The starting design is a nanobody against an addiction module toxin of the HicA family.

Target sequence: MPKLKRISGEEAIKRLEKLGFKQIRRRGSHVVLKKQTSEGEIGCVVPLHKELAIGALRGILKQAKLTVEEFSKV

Starting design: QVQLQESGGGLVQAGSSLRLACAATGSIANILQIGWYRQAPGKQRGMVAIILLLDVKLYADSVKGRFTISRDNAKNTVYLQMNSLKPEDTATYYCHADDANGDSDDEDDYDYWGQGTQVTVSS

Structure prediction before any mutation:
Amino acid sequence: MPKLKRISGEEAIKRLEKLGFKQIRRRGSHVVLKKQTSEGEIGCVVPLHKELAIGALRGILKQAKLTVEEFSKV
Amino acid sequence: QVQLQESGGGLVQAGSSLRLACAATGSIANILQIGWYRQAPGKQRGMVAIILLLDVKLYADSVKGRFTISRDNAKNTVYLQMNSLKPEDTATYYCHADDANGDSDDEDDYDYWGQGTQVTVSS
Repeated sequence: MPKLKRISGEEAIKRLEKLGFKQIRRRGSHVVLKKQTSEGEIGCVVPLHKELAIGALRGILKQAKLTVEEFSKV
Repeated sequence: QVQLQESGGGLVQAGSSLRLACAATGSIANILQIGWYRQAPGKQRGMVAIILLLDVKLYADSVKGRFTISRDNAKNTVYLQMNSLKPEDTATYYCHADDANGDSDDEDDYDYWGQGTQVTVSS
């Protein structure tokens, strides 16, 4: 299985945008992203940290309904 | 260790309202998301409404505009206000919490589900 790398919040946002998410709003040091699907909205909240902890990144992917494999391809 | 207890289900006529409550016990300091799923007989369980961090709310298209999710942090409780109920809303409604505490490879150990509450909407 591919491993998640420690990346910045900004890099995570760029990858999520490539996967169809749009930035909806920013609140302080966090960005909300959403994606419309046939079943409804999915979304996640990304901290704008210089380097995301692996656990934080994995939580973001779980919210976004993404596997590590899908996220790593972009 | 989180325990979830649903309440507020019942049998109502189409067009009626119901309010579901999900009371959580145990440690929820790191809850990533909490909300409601539903399952009708013979169908897969599907998302209805969830709350993410920073009070970000997501809804299924079929309930958007009719259902409202909210959280009372002081009572450790999540509510689903269901207005303009339709027979197709008939299902068992489950409370779900997702506690993503730091383990990148063990995602299933952090899902918590309630026992479900039945909502039946007659025409």

Residues are numbered sequentially along each chain, not by an antibody scheme. The binder's CDR2 lays L52, L54, V56 and L58 across the target's strands, while D98, D105 and D111 of CDR3 form salt bridges with R58 and K62 on a target helix. All structures and binding effects described here, however plausible, are computed rather than measured.

## Mutant 1: N30→D

Binder N30, in CDR1, makes no lasting target contact. The predicted consequence of N30→D for complex formation is essentially no difference. The mutant's placement is uncertain, and the starting sequence remains the working design.

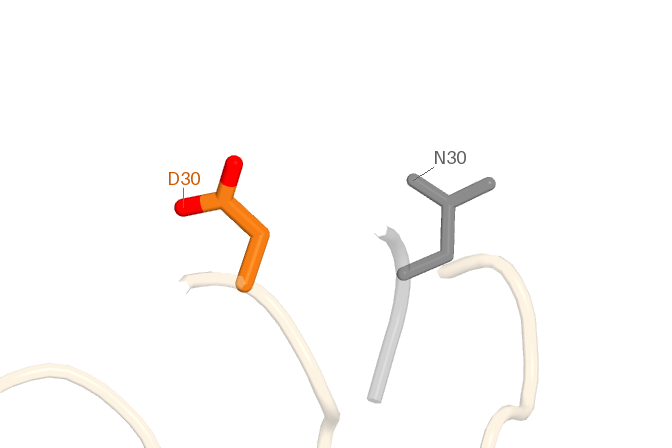
N30→D, with the old side chain gray and the new one orange; target residues, blue in other close-ups, are too distant to appear. Only one of the repeated predictions is pictured each time, with dashes for its possible hydrogen bonds; some don't hold up in repeat predictions, and the text doesn't count them.

## Mutant 2: V56→W

Binder V56 rests against target V32 and V45. When it comes to V56→W, modelled binding gets worse. No reliable pose emerges, but the indole may be too bulky for this spot on the strands.

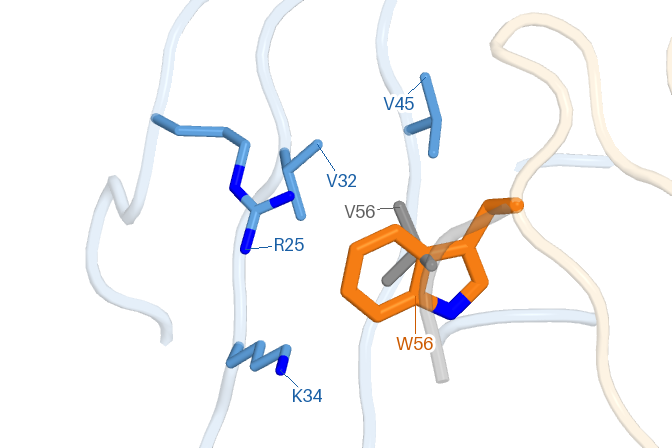
V56→W beside target R25, V32, K34 and V45.

## Mutant 3: L52→P/L54→F/D98→V

Binder L52 touches target G43 and Q63, L54 touches H30 and V45, and D98 pairs with K62. With these edits present, the binder's hold is predicted to loosen. The geometry is unresolved; proline could distort CDR2, though no single edit can be blamed.

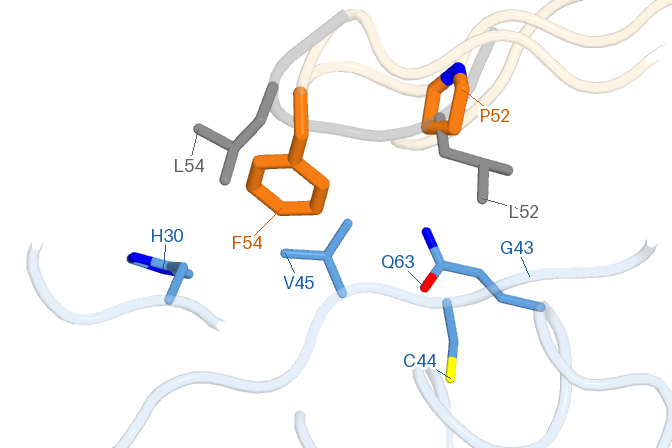
L52→P and L54→F near target H30, G43, V45 and Q63.

## Mutant 4: L53→F/L58→D/S104→N

Binder L53 grazes target V45 and Q63, L58 lies against K34, I42 and G43, and S104 has a backbone hydrogen bond to R58. The mutant is expected to bind less tightly. It cannot be placed confidently, but a charge replacing the packed L58 is a plausible cost.

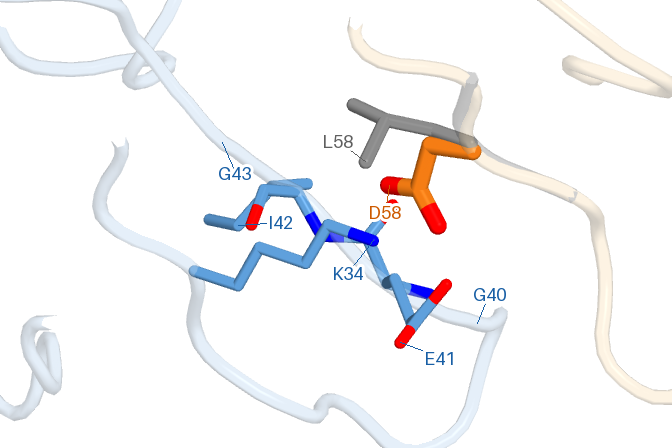
L58→D beside target K34, E41, I42 and G43.

## Mutant 5: L53→R/L54→N/Y59→F

Binder L53 and L54 both reach target V45, while Y59 brushes G40 and E41. These edits appear to impair modelled binding. Without a dependable pose, the loss of two nonpolar side chains is only a possible explanation.

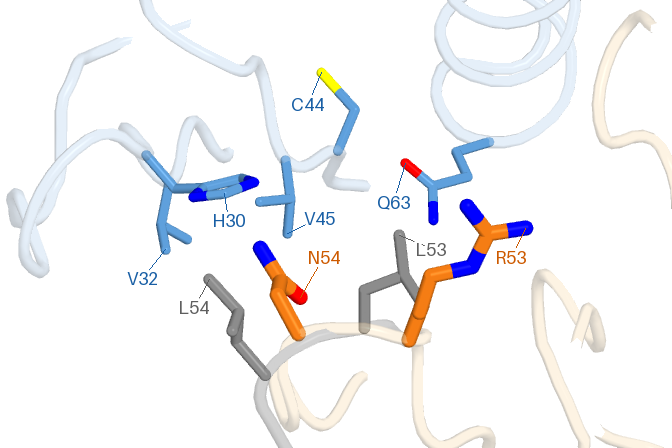
L53→R and L54→N near target H30, V32, V45 and Q63.

## Mutant 6: L32→V/L54→F/A100→F

Binder L32 contacts target G59 and Q63, L54 contacts H30 and V45, and A100 scarcely reaches G59. Predicted affinity turns out higher, and this becomes the working design.

The binder shifts. Its F54 lies against target R25, R27, H30 and V32, with a backbone hydrogen bond to R25. Binder F100 covers target P47, A56 and I60, and binder V32 meets target V45. The added aromatic surface probably outweighs the lost salt bridge from D98 to target K62, although the three contributions cannot be separated.

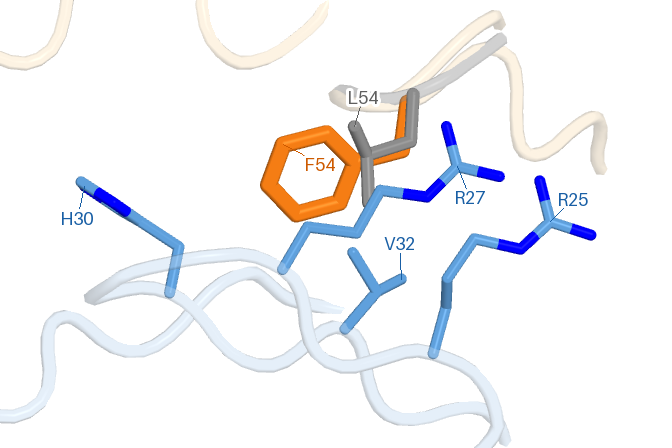
L54→F among target R25, R27, H30 and V32.

## Mutant 7: L53→E

Binder L53 now sits against target H30 and V45. For complex formation, L53→E brings a predicted loss. The glutamate hydrogen bonds to target Q63, but F54 loses its backbone bond to R25. A polar contact seems a poor exchange for leucine's packing.

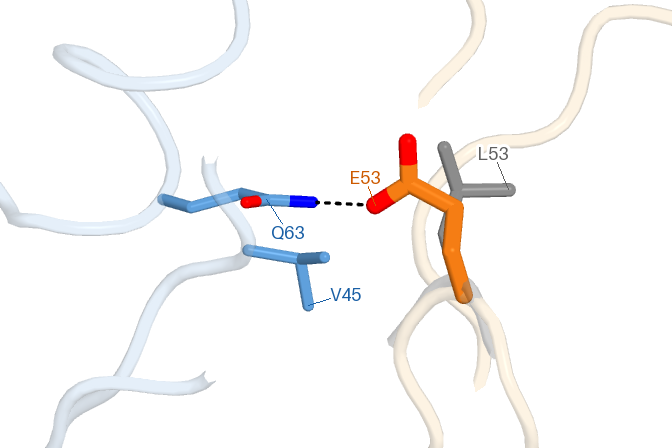
L53→E with target V45 and Q63.

## Mutant 8: F54→V/L58→F/G102→S

Binder F54 occupies the patch around target R27, L58 contacts K34, E41 and I42, and G102 skims A53 and A56. Here, computed binding gets much worse. No pose is trustworthy, though removing the ring at 54 may contribute.

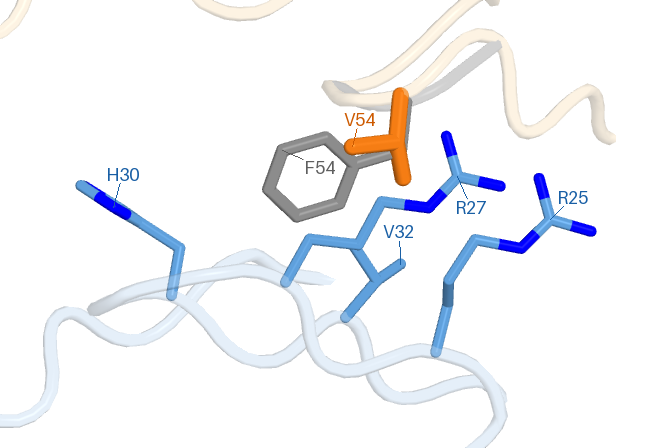
F54→V beside target R25, R27, H30 and V32.

## Mutant 9: L53→I/F54→T/F100→H

Binder L53 and F54 share target H30, and F100 covers P47, A56 and I60. Given these edits, the hold is predicted to loosen greatly. The arrangement is uncertain, but making both phenylalanine sites more polar plausibly weakens two patches at once.

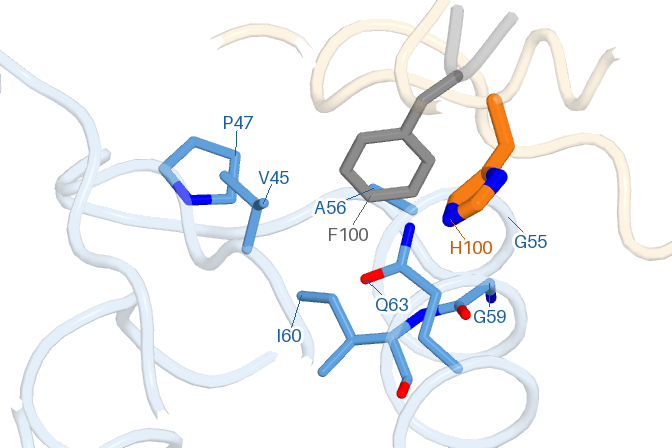
F100→H near target P47, A56, G59 and I60.

## Mutant 10: F54→W/S104→F/D106→E

Binder F54 contacts target R25, R27, H30 and V32, S104 grazes G55, and D106 has no regular partner. The mutant is expected to bind less tightly. W54 keeps the same partners, while F104 and E106 only brush the target. Lost packing of binder F100 on I60 and of E107 on R58 may explain the decline.

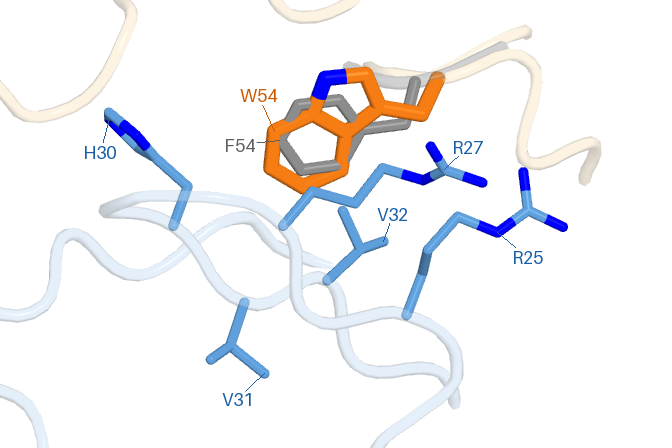
F54→W among target R25, R27, H30 and V32.

## Mutant 11: F100→P

This edit removes the binder's ring from target P47, A56 and I60. It appears to have little effect on predicted binding and is not kept. P100 rests on target G59; a stiffer loop might compensate for the smaller contact.

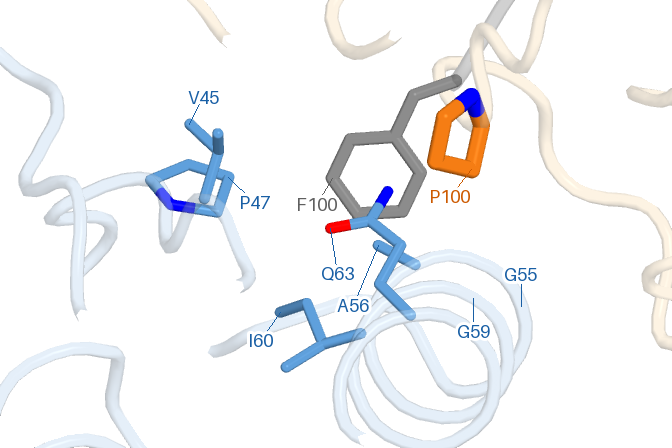
F100→P near target P47, A56, G59 and I60.

## Mutant 12: V56→Y/S104→H/D105→Q

Binder V56 lies against target R25 and V32, S104 skims G55, and D105 skims I54 and R58. Computed affinity turns out far lower. The pose is unsettled, but crowding at 56 would agree with the tryptophan result.

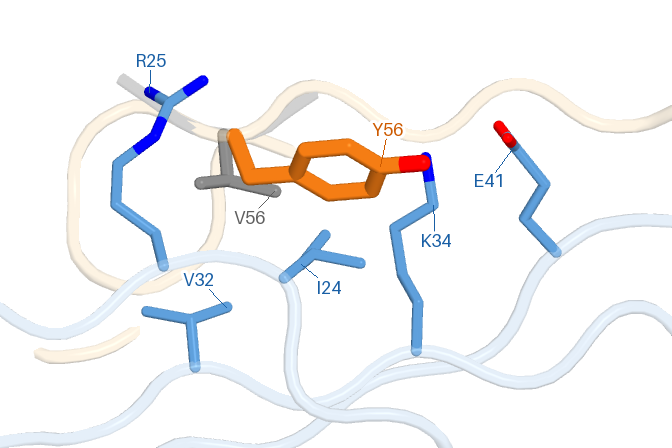
V56→Y beside target I24, R25, V32 and K34.

## Mutant 13: V56→L

Only the binder valine facing target R25 and V32 changes. The predicted consequence is a large loss in complex formation, with no reliable pose. Since leucine is also nonpolar, the site probably depends on valine's compact, β-branched shape.

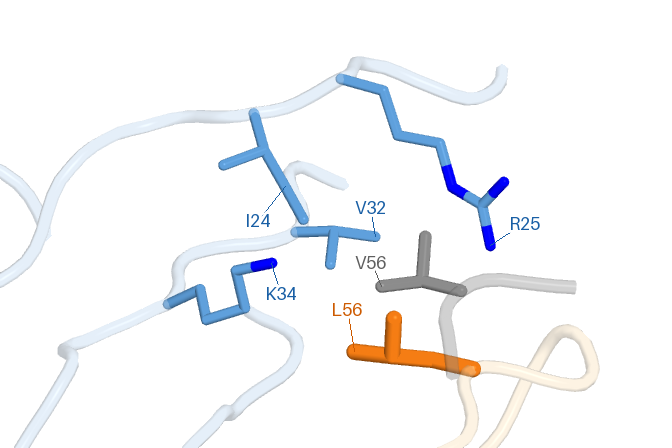
V56→L beside target I24, R25, V32 and K34.

## Mutant 14: F100→V

Valine replaces the binder's ring over target P47, A56 and I60. With F100→V, modelled binding gets worse. V100 contacts target G59, and binder V32 loses target V45. Like proline, valine gives up surface, but perhaps without the compensating rigidity.

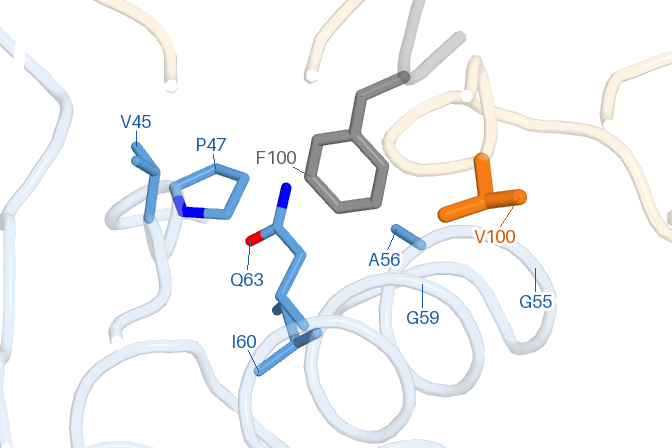
F100→V near target V45, P47, G59 and I60.

## Mutant 15: D98→L

Binder D98, without its original salt bridge, only brushes target Q63. Provided D98→L is present, the hold is predicted to tighten markedly, and this becomes the working design.

L98 packs against target Q63, binder Q33 gains a hydrogen bond to the same residue, and D105 meets target I54, although backbone bonds to target E39 and E41 are lost. The likely benefit is replacing an unpaired charge, which is costly to shield from water, with nonpolar surface.

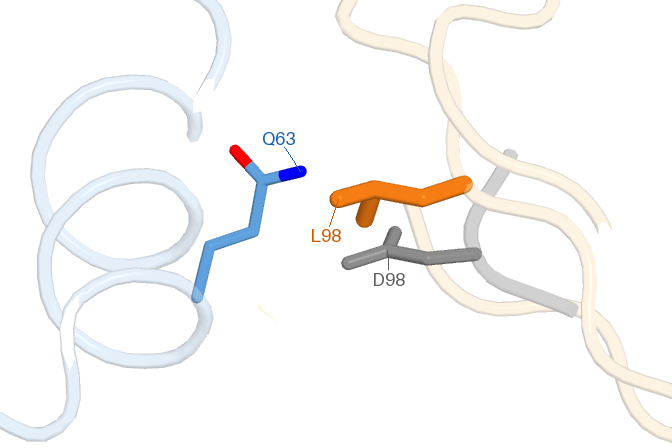
D98→L beside target Q63.

## Mutant 16: K57→A/D99→S/G102→F

Binder K57 and D99 have no lasting target contacts, and G102 just reaches A53. The mutant is expected to bind more tightly, and all three edits join the working design.

F102 settles against target H30, V45 and P47, whereas A57 grazes E41 and S99 stays unengaged. Binder Y37 gains a hydrogen bond to target K65, while L53 leaves H30. The new ring is a plausible contributor, but it is not tested alone.

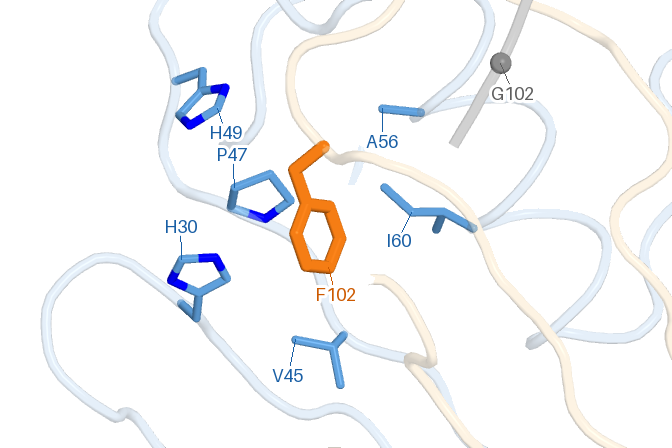
G102→F among target H30, V45, P47 and H49.

## Mutant 17: Q33→S/F54→G/L98→D

Binder Q33 hydrogen bonds to target Q63, F54 covers R27, H30 and V32, and L98 contacts K62 and Q63. These edits appear to impair predicted binding severely. G54 keeps only the backbone bond to target R25, and S33 and D98 hardly reach the helix, suggesting losses on both strands and helix.

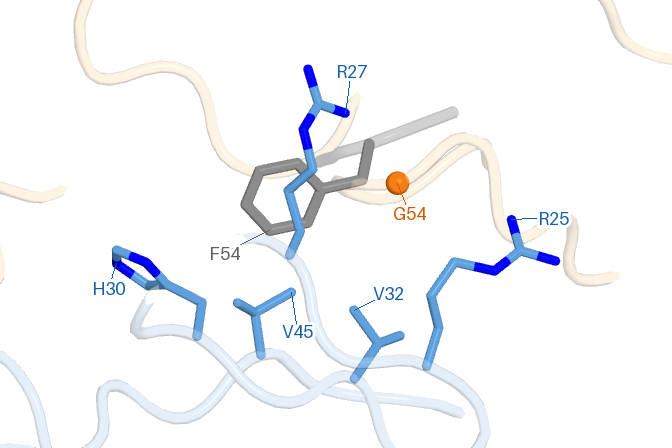
F54→G beside target R25, R27, H30 and V32.

## Mutant 18: Q33→E

This edit puts a charge on the binder side chain that hydrogen bonds to target Q63. Predicted affinity turns out about unchanged, and Q33 stays. E33 preserves the bond, presumably because it has similar reach and can also accept a hydrogen bond.

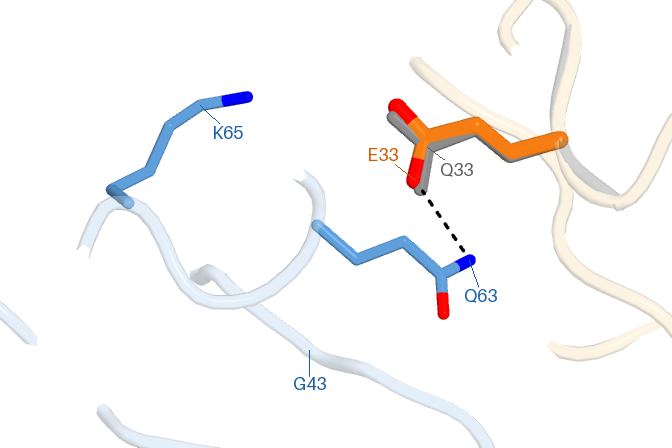
Q33→E with target G43, Q63 and K65.

## The final design

Mutant 16 is the best overall, predicted to bind far better than the start. It carries L32→V/L54→F/K57→A/D98→L/D99→S/A100→F/G102→F.

Final sequence: QVQLQESGGGLVQAGSSLRLACAATGSIANIVQIGWYRQAPGKQRGMVAIILLFDVALYADSVKGRFTISRDNAKNTVYLQMNSLKPEDTATYYCHALSFNFDSDDEDDYDYWGQGTQVTVSS

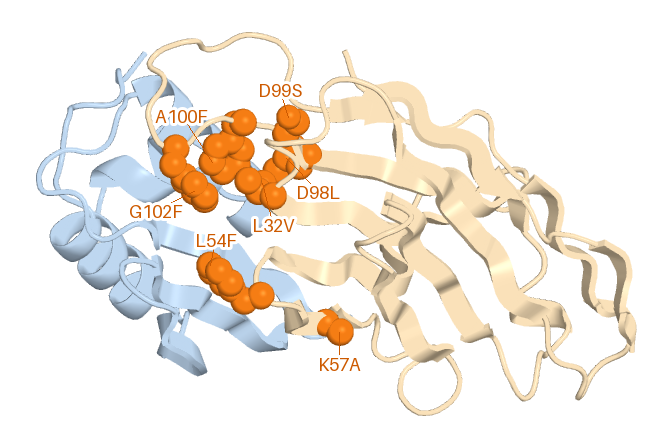
The final complex, with the target pale blue, the binder pale orange and side chains that differ from the start as orange spheres.

Against the target's strands, the predictions favor a nonpolar binder surface: leucines at 52, 53 and 58, a compact valine at 56, and phenylalanines at 54 and 102, although both rings arrive alongside other edits. Against the helix, they favor leucine over aspartate at 98, the clearest single gain, and phenylalanine at 100, where proline is tolerated. Glutamine or glutamate at 33 can hydrogen bond to target Q63. Around this core, binder K64, D105, E107 and D111 pair with target E41, R6, R58 and K62, respectively.

The predictions argue against enlarging binder position 56, placing glutamate at 53 or using valine at 100. On the weaker evidence of combined edits, they also disfavor small or polar side chains at 54 and a charge at 58.